A two-helix minibinder against a HEPN domain-containing protein

We start with a minibinder of 78 residues that lays two helices against a mostly helical surface of its target, a HEPN domain-containing protein from the Terrabacteria group.

Target sequence: MVLESVVIPKATHNLLQRLTGESRPDIALSLALKDLVRLRTESAEACIANFEKKYSMNFRDFVEAWKGGKIEDAYSYPVEQDYLEWEAAVTDLEALQEIVQWLA

Starting binder sequence: SKRIKKRIEFFKRKIRKLVKEISKKFNIEAEIYEKPYGLEVELKIPEEIKENYDLKRYVRQIKRFQKALKEEIEELRQ

Predicted complex (target, then binder):
């Protein structure tokens, strides 16, 4: 493991201690990173769940139905926007899952 | 055929939007080249930012839509 030293303001260190309950800055930073990744993961998962409920299918099935003309108004602005947002959430989740493995 | 062409237009619009966003956000030069098989994207990413999380997410999204575009163009030509 390669260690780096960084200088942080005293106020930043105090906030880390208050938020995490840890006095050691290395442990406090690790906990803050885990929380950030967890929050972003929950946000992406919530977005995916909302679209899965809206269309009653997972994203993979949605893409196939969209290609097959089975999605009503498939090329309307609202449906194209749903495709974009759903795909972005899937991409976010995959990237976050890779990061989670490094933090474990 | 008509649906395939609409999907091609959608993927091209998305790629161009993402390239514009990454170029503006990170102040990097970007070029898009229209090719028979799809869109080629050239990004001049400085070494000091190449591991940036947000930048890598943009690159992953661009590559995903480039793959989808290539697949649709191949389907159109069958």
């Amino acid at each position: 493991m390669v260690l780096e030293s960084v200088v942080i303001p005293k106020a930043t260190h105090n906030l880390l201690q208050r938020l995490t309950g840890e006095s050691r800055p290395d442990i406090a930073l690790s906990l803050a990173l885990k929380d950030l990744v967890r929050l972003r993961t929950e946000s992406a998962e919530a977005c995916i769940a909302n679209f899965e409920k809206k269309y009653s299918m997972n994203f993979r099935d949605f893409v196939e139905a969209w290609k097959g003309g089975k999605i009503e108004d498939a090329y309307s602005y609202p449906v194209e926007q749903d495709y974009l947002e759903w795909e972005a959430a899937v991409t976010d989740l995959e990237a976050l899952q890779e990061i989670v493995q490094w933090l474990a | 055929s008509k649906r395939i062409k609409k999907r091609i237009e959608f993927f091209k619009r998305k790629i161009r939007k993402l390239v514009k966003e990454i170029s503006k956000k990170f102040n990097i030069e970007a070029e898009i080249y229209e090719k028979p098989y799809g869109l080629e994207v050239e990004l001049k990413i400085p070494e000091e930012i190449k591991e940036n999380y947000d930048l890598k997410r943009y690159v992953r999204q661009i590559k995903r839509f480039q793959k989808a575009l290539k697949e649709e163009i191949e389907e159109l030509r069958q």

The binder's first helix sets Phe10 and Phe11 against the target's Trp66 and Tyr83. Its second runs along the target from Leu84 to Ile99, and salt bridges form along both. Every structure and every verdict on binding here comes from computation, not measurement. We make substitutions only in the binder, and compare each mutant with the reference, the best design so far.

1. We begin with arginine 57 to glutamate. The arginine, on the second helix, rests against the target's Asp92 and forms a salt bridge with it. Judged against the reference, this mutant's predicted hold is looser, so we keep the starting design. No reliable bound structure emerges, but the likely reason is that an attraction to Asp92 has become a repulsion.

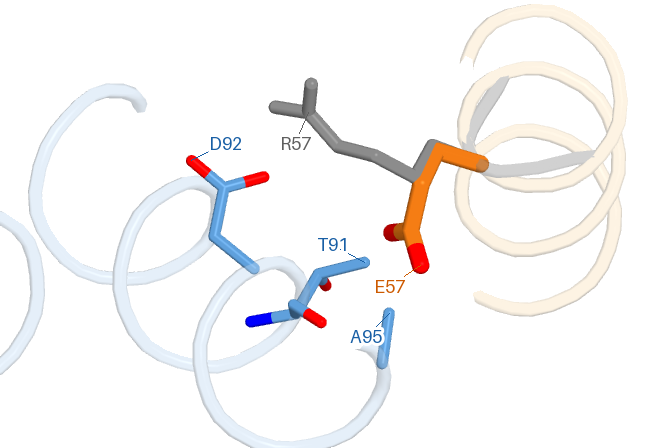
Arginine 57 to glutamate, overlaid on the earlier design's pose near target Thr91, Asp92 and Ala95, with the old side chain gray, the new one orange and target residues blue. These views use one predicted model apiece and draw its polar contacts as dashes; a bond that most other predictions lack is treated as absent in the text.

2. Next come lysine 6 to proline, phenylalanine 10 to leucine, lysine 14 to glutamate and arginine 64 to asparagine. In that order, the old residues touch the target's Tyr75; Trp66, Glu80 and Tyr83; Leu84; and Glu94. The binder is expected to bind less tightly, and the reference stays. Its placement is uncertain and we cannot assign blame, though proline tends to disrupt helices and two substitutions sacrifice positive charge facing an acidic surface.

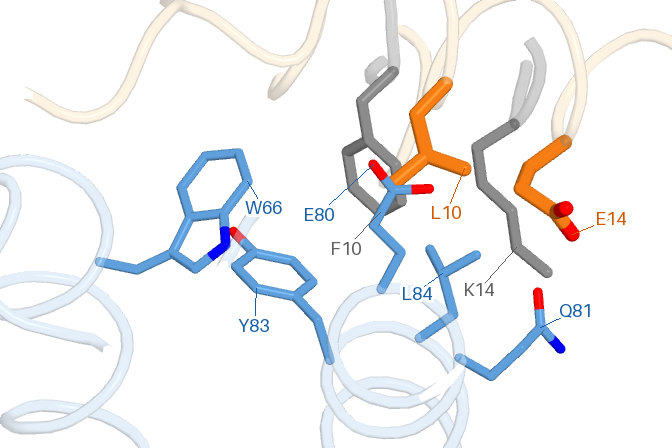
Phenylalanine 10 to leucine and lysine 14 to glutamate, with target Trp66, Glu80, Gln81, Tyr83 and Leu84.

3. Now take lysine 6 to glutamate, where the lysine leans on the target's Tyr75. The prediction is affinity-preserving, which leaves the reference in place. Glutamate still touches Tyr75, although binder Phe11 loses target Tyr83 and binder Lys14 loses target Leu84. The contact with this ring apparently does not depend on a positive charge.

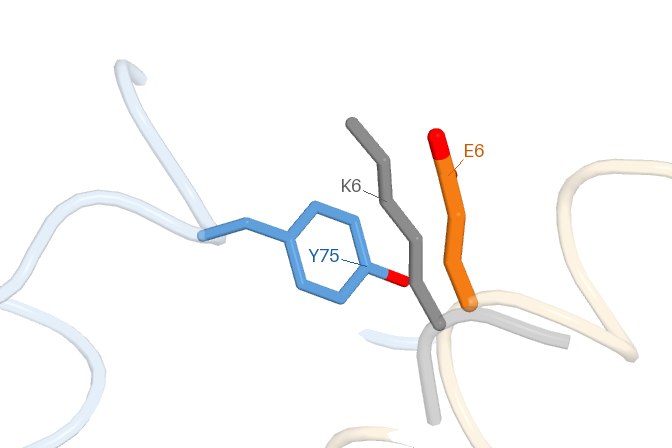
Lysine 6 to glutamate, beside target Tyr75.

4. Late in the second helix we try glutamate 72 to methionine. The glutamate makes a salt bridge with the target's Lys67. This mutant is flagged as probably looser than the reference, and we drop it. We have no trustworthy complex to inspect, but a neutral methionine cannot pair with lysine's charge, which may explain the loss.

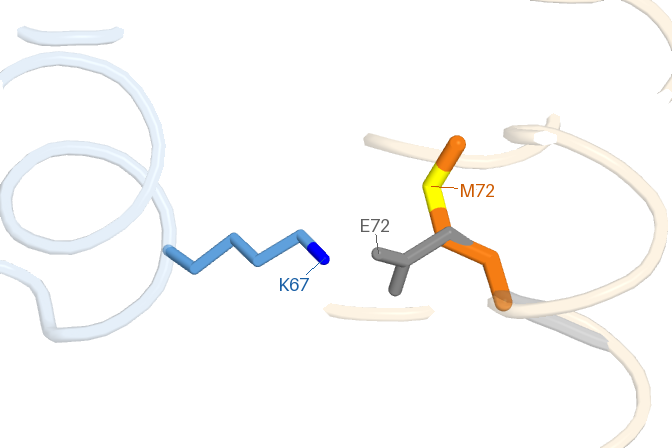
Glutamate 72 to methionine, overlaid on the earlier design's pose beside target Lys67.

5. Consider arginine 60 to glutamine. This arginine lies against the target's Thr91 and pairs with its Glu98. The modelled hold is neither firmer nor looser, so the reference stands. Glutamine keeps Thr91 and gives up Glu98. Elsewhere, binder Asp54 gains a salt bridge to target Arg40, and binder Phe11 loses target Tyr83. The bridge to Glu98 seems dispensable, or at least replaceable.

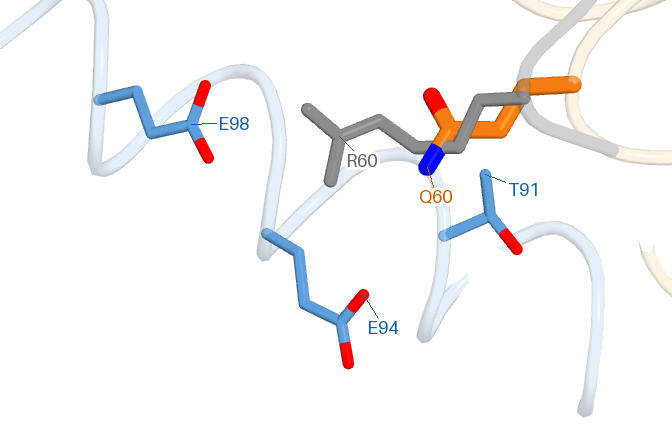
Arginine 60 to glutamine, with target Thr91, Glu94 and Glu98.

6. We turn to tyrosine 53 to isoleucine. Early in the second helix, the tyrosine covers a nonpolar patch formed by the target's Ala95, Leu96 and Ile99. We expect about equally tight binding, and keep the tyrosine. Isoleucine covers the same patch, suggesting that a hydrophobic side chain is enough. Among other shifts, binder Lys14 trades target Leu84 for a salt bridge with target Glu80.

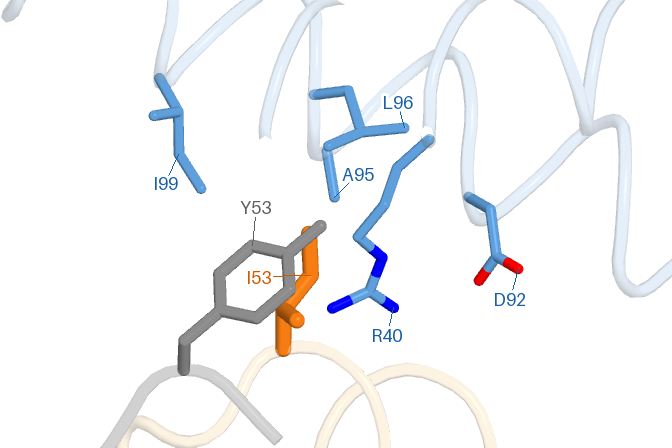
Tyrosine 53 to isoleucine, with target Arg40, Asp92, Ala95, Leu96 and Ile99.

7. On the first helix we make arginine 13 to methionine. The arginine forms a salt bridge with the target's Glu80. The substitution is predicted to be affinity-lowering and is not kept. The binding mode is unresolved, but methionine offers a long side chain without the charge, so the charge is probably what counts.

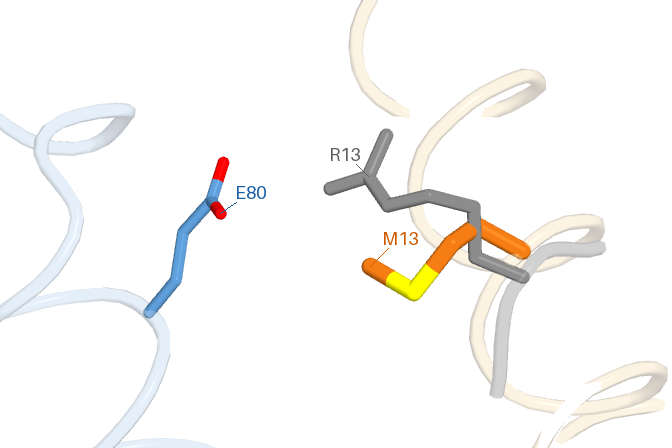
Arginine 13 to methionine, beside target Glu80.

8. This mutant combines phenylalanine 10 to leucine, arginine 60 to glycine, arginine 64 to isoleucine and phenylalanine 65 to leucine. Binder Phe10 meets target Trp66, Glu80 and Tyr83, the arginines reach target Thr91, Glu98 and Glu94, and binder Phe65 meets target Leu84 and Glu87. The computed verdict is probably looser, and the reference remains. No convincing complex appears. Lost rings, lost charges and a helix-weakening glycine could each contribute.

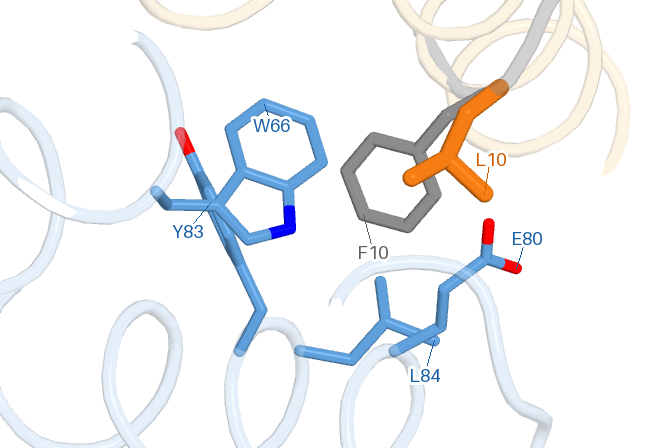
Phenylalanine 10 to leucine, overlaid on the earlier design's pose with target Trp66, Glu80, Tyr83 and Leu84.

9. We revisit the partner of the target's Lys67 with glutamate 72 to tyrosine. Against the reference, the predicted grip is looser, so glutamate stays. Again the binder cannot be placed with confidence. With both an aliphatic and an aromatic replacement falling short, this position appears to need its negative charge.

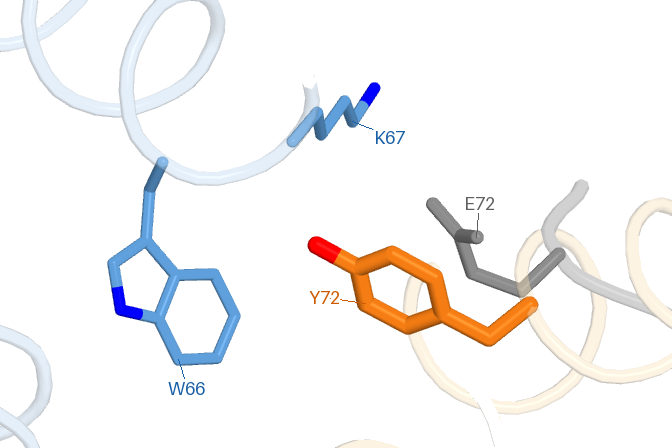
Glutamate 72 to tyrosine, with target Trp66 and Lys67.

10. Next is arginine 7 to tyrosine. The arginine lies along the target's Trp66, Lys67 and Tyr75 and hydrogen-bonds to the backbone of Lys67. The mutant is expected to bind less tightly, and we set it aside. Without a dependable structure, we can only infer that a rigid ring struggles to match arginine's flexible reach to that backbone.

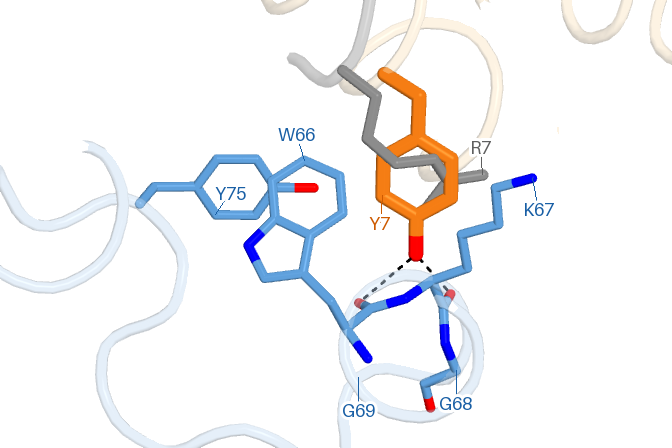
Arginine 7 to tyrosine, with target Trp66, Lys67, Gly68, Gly69 and Tyr75.

11. Now we make arginine 64 to lysine, on the second helix, where the arginine pairs with the target's Glu94. This is predicted to be affinity-enhancing, and the mutant becomes the reference. Lysine keeps Glu94, adds a salt bridge to target Glu87 and hydrogen-bonds to target Thr91. The charge is unchanged, so the gain plausibly comes from geometry, with a compact amino group fitting among these polar partners.

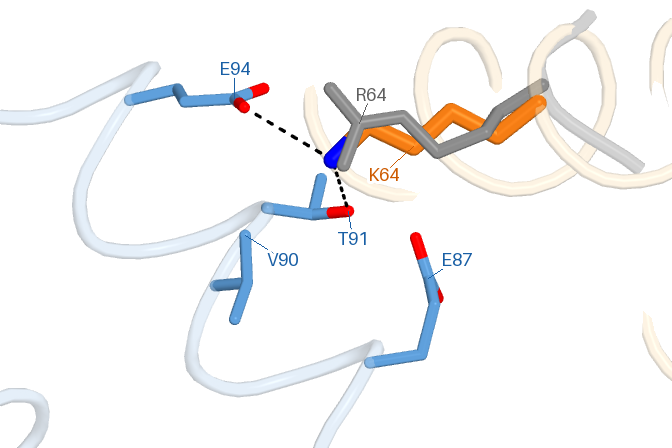
Arginine 64 to lysine, with target Glu87, Val90, Thr91 and Glu94.

12. With Lys64 in the binder, we try phenylalanine 11 to leucine. In the starting design, this ring touches the target's Trp66 and Tyr83. The prediction flags the mutant as probably looser, so phenylalanine stays. The complex is too uncertain to read. Leucine is also hydrophobic, which suggests that the site wants a larger, flatter surface against the tryptophan.

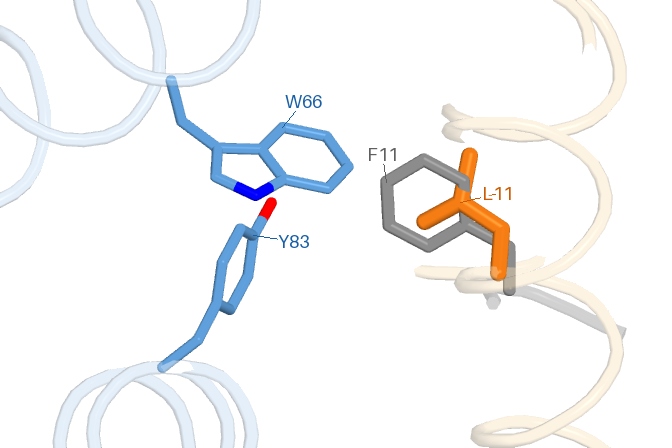
Phenylalanine 11 to leucine, with target Trp66 and Tyr83.

13. Here we combine phenylalanine 10 to leucine, arginine 57 to histidine, glutamine 61 to lysine and lysine 64 to asparagine. The old residues engage the target around Trp66, at Asp92, and from Glu87 to Glu94, with binder Gln61 hydrogen-bonding to target Glu87. The modelled hold is far looser, and the reference is unchanged. No clear docking results. Much of the second helix's polar network is probably disturbed, but no one substitution can be singled out.

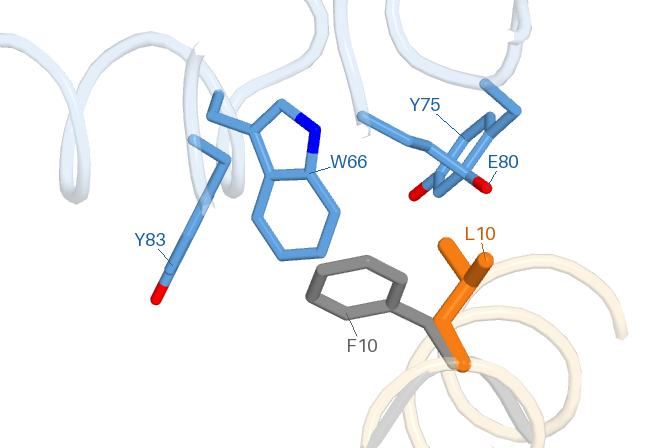
Phenylalanine 10 to leucine, overlaid on the earlier design's pose with target Trp66, Tyr75, Glu80 and Tyr83.

14. Now come arginine 7 to alanine, lysine 14 to leucine, phenylalanine 65 to leucine and glutamate 72 to lysine. Binder Arg7 and Glu72 both engage target Lys67, while binder Lys14 and Phe65 both touch target Leu84. We expect weaker binding and keep none of these. The arrangement is uncertain, and so is the cause. One possibility is that alanine loses the backbone hydrogen bond while the new lysine repels target Lys67.

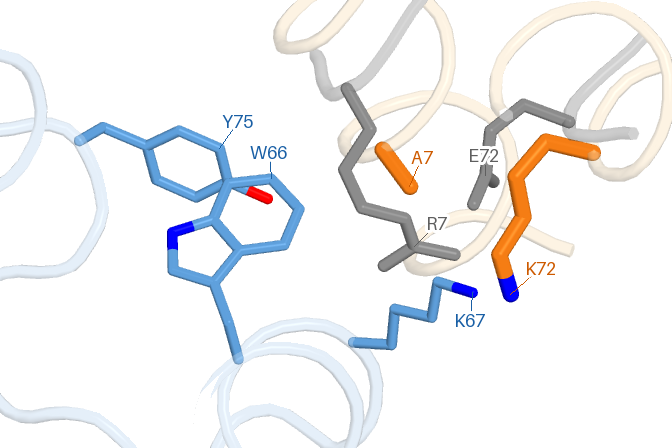
Arginine 7 to alanine and glutamate 72 to lysine, with target Trp66, Lys67 and Tyr75.

15. We try arginine 7 to phenylalanine, phenylalanine 10 to lysine, lysine 64 to glutamate and phenylalanine 65 to tyrosine. The first two positions meet the target's Trp66, the third bridges its Glu87 and Glu94, and the last touches its Tyr83, Leu84 and Glu87. The set is predicted to be strongly affinity-lowering and is discarded. No credible complex forms in the model. A charge against aromatic rings and an acid between acids are both suspects, though neither is tested alone.

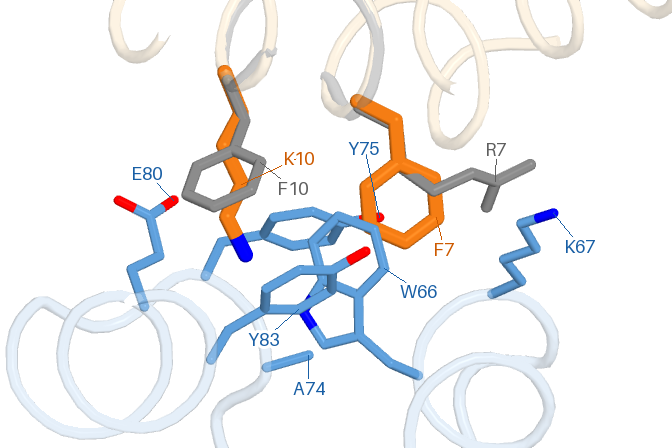
Phenylalanine 10 to lysine and arginine 7 to phenylalanine, overlaid on the earlier design's pose with target Trp66, Lys67, Ala74, Tyr75, Glu80 and Tyr83.

16. Consider tyrosine 53 to phenylalanine. In the current reference, the tyrosine touches the target's Arg40, Ala95, Leu96 and Ile99. This one is computed as probably tighter and becomes the reference. Phenylalanine keeps those neighbours and adds target Asp92. Elsewhere, target Tyr75 passes from binder Arg7 to Phe10, and binder Lys14 pairs with target Glu80. Since isoleucine only matches tyrosine, the patch may prefer a ring's breadth without a hydroxyl to bury.

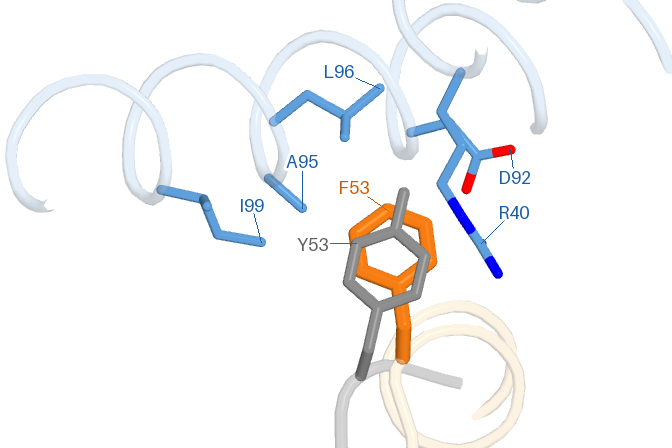
Tyrosine 53 to phenylalanine, with target Arg40, Asp92, Ala95, Leu96 and Ile99.

17. On the first helix we make lysine 14 to methionine. The lysine now touches the target's Leu84 and forms a salt bridge with its Glu80. Judged against the reference, the predicted hold is firmer, and we carry methionine forward. It keeps only Leu84, so the contacts alone do not explain the gain. A nonpolar chain may simply suit that leucine better. The earlier leucine at this position comes with other substitutions and cannot test the idea.

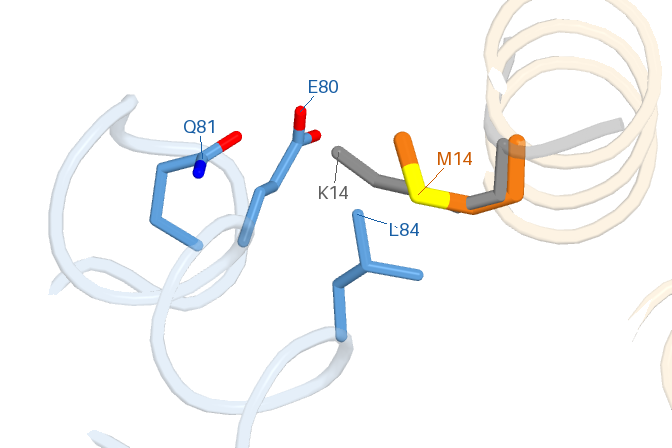
Lysine 14 to methionine, with target Glu80, Gln81 and Leu84.

18. We combine lysine 17 to arginine, valine 59 to isoleucine, arginine 60 to lysine and alanine 68 to serine. Binder Lys17 meets target Gln81 and Leu84, binder Arg60 meets target Thr91 and Glu98, and the other two make no lasting contact. The mutant is expected to bind more tightly and becomes the reference. Binder Arg17 now lies against target Tyr77 and pairs with target Glu80, while Lys60 keeps only Thr91, and Ile59 and Ser68 still lack steady partners. The new salt bridge may help, but the credit belongs to the group.

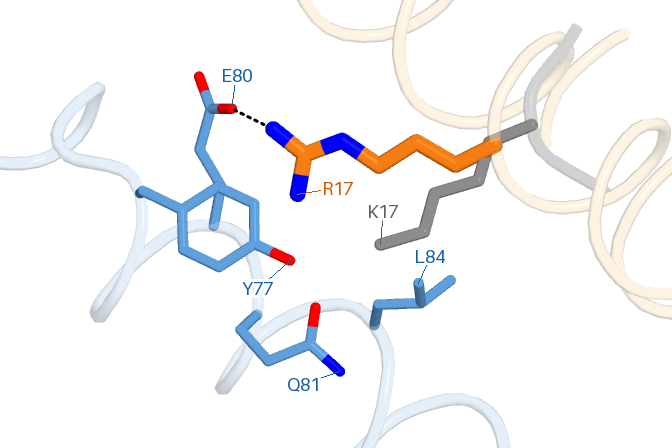
Lysine 17 to arginine, with target Tyr77, Glu80, Gln81 and Leu84.

That mutant is the best design overall. It carries the substitutions of mutants 11, 16, 17 and 18, has a confidently modelled interface, and is predicted to bind far better than the start.

Final binder sequence: SKRIKKRIEFFKRMIRRLVKEISKKFNIEAEIYEKPYGLEVELKIPEEIKENFDLKRYIKQIKKFQKSLKEEIEELRQ

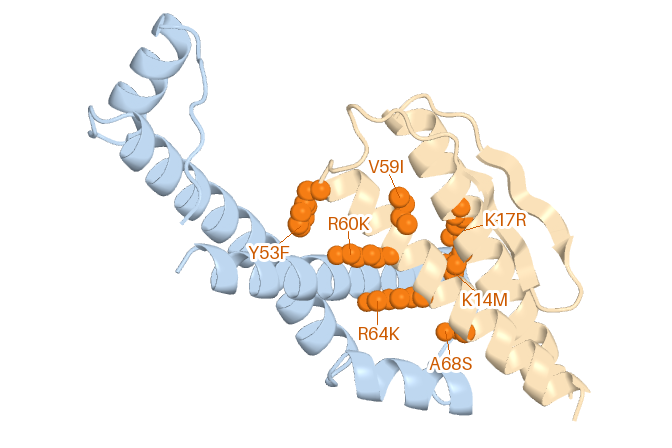
The whole final complex, with the target pale blue, the binder pale orange and side chains that differ from the start as orange spheres.

So what does this target want? The predictions favor nonpolar side chains on its hydrophobic patches: phenylalanine at binder position 11 against target Trp66, methionine at 14 against target Leu84, and phenylalanine at 53 over target Ala95, Leu96 and Ile99. Binder Phe10 and Phe65 also sit in the interface, but they change only in combinations, so the case for them is less direct.

Around these patches, the predictions favor matched charges. The binder's Arg13, and perhaps Arg17, serve the target's Glu80; its Arg57 serves Asp92; its Lys64 serves Glu87 and Glu94; and its Glu72 serves Lys67, whose backbone binder Arg7 also holds. Binder positions 6 and 60 appear more forgiving. What the predictions advise against is neutralizing binder position 13 or 72, reversing the charge at 57, putting a ring in place of Arg7, or shrinking Phe11 to leucine.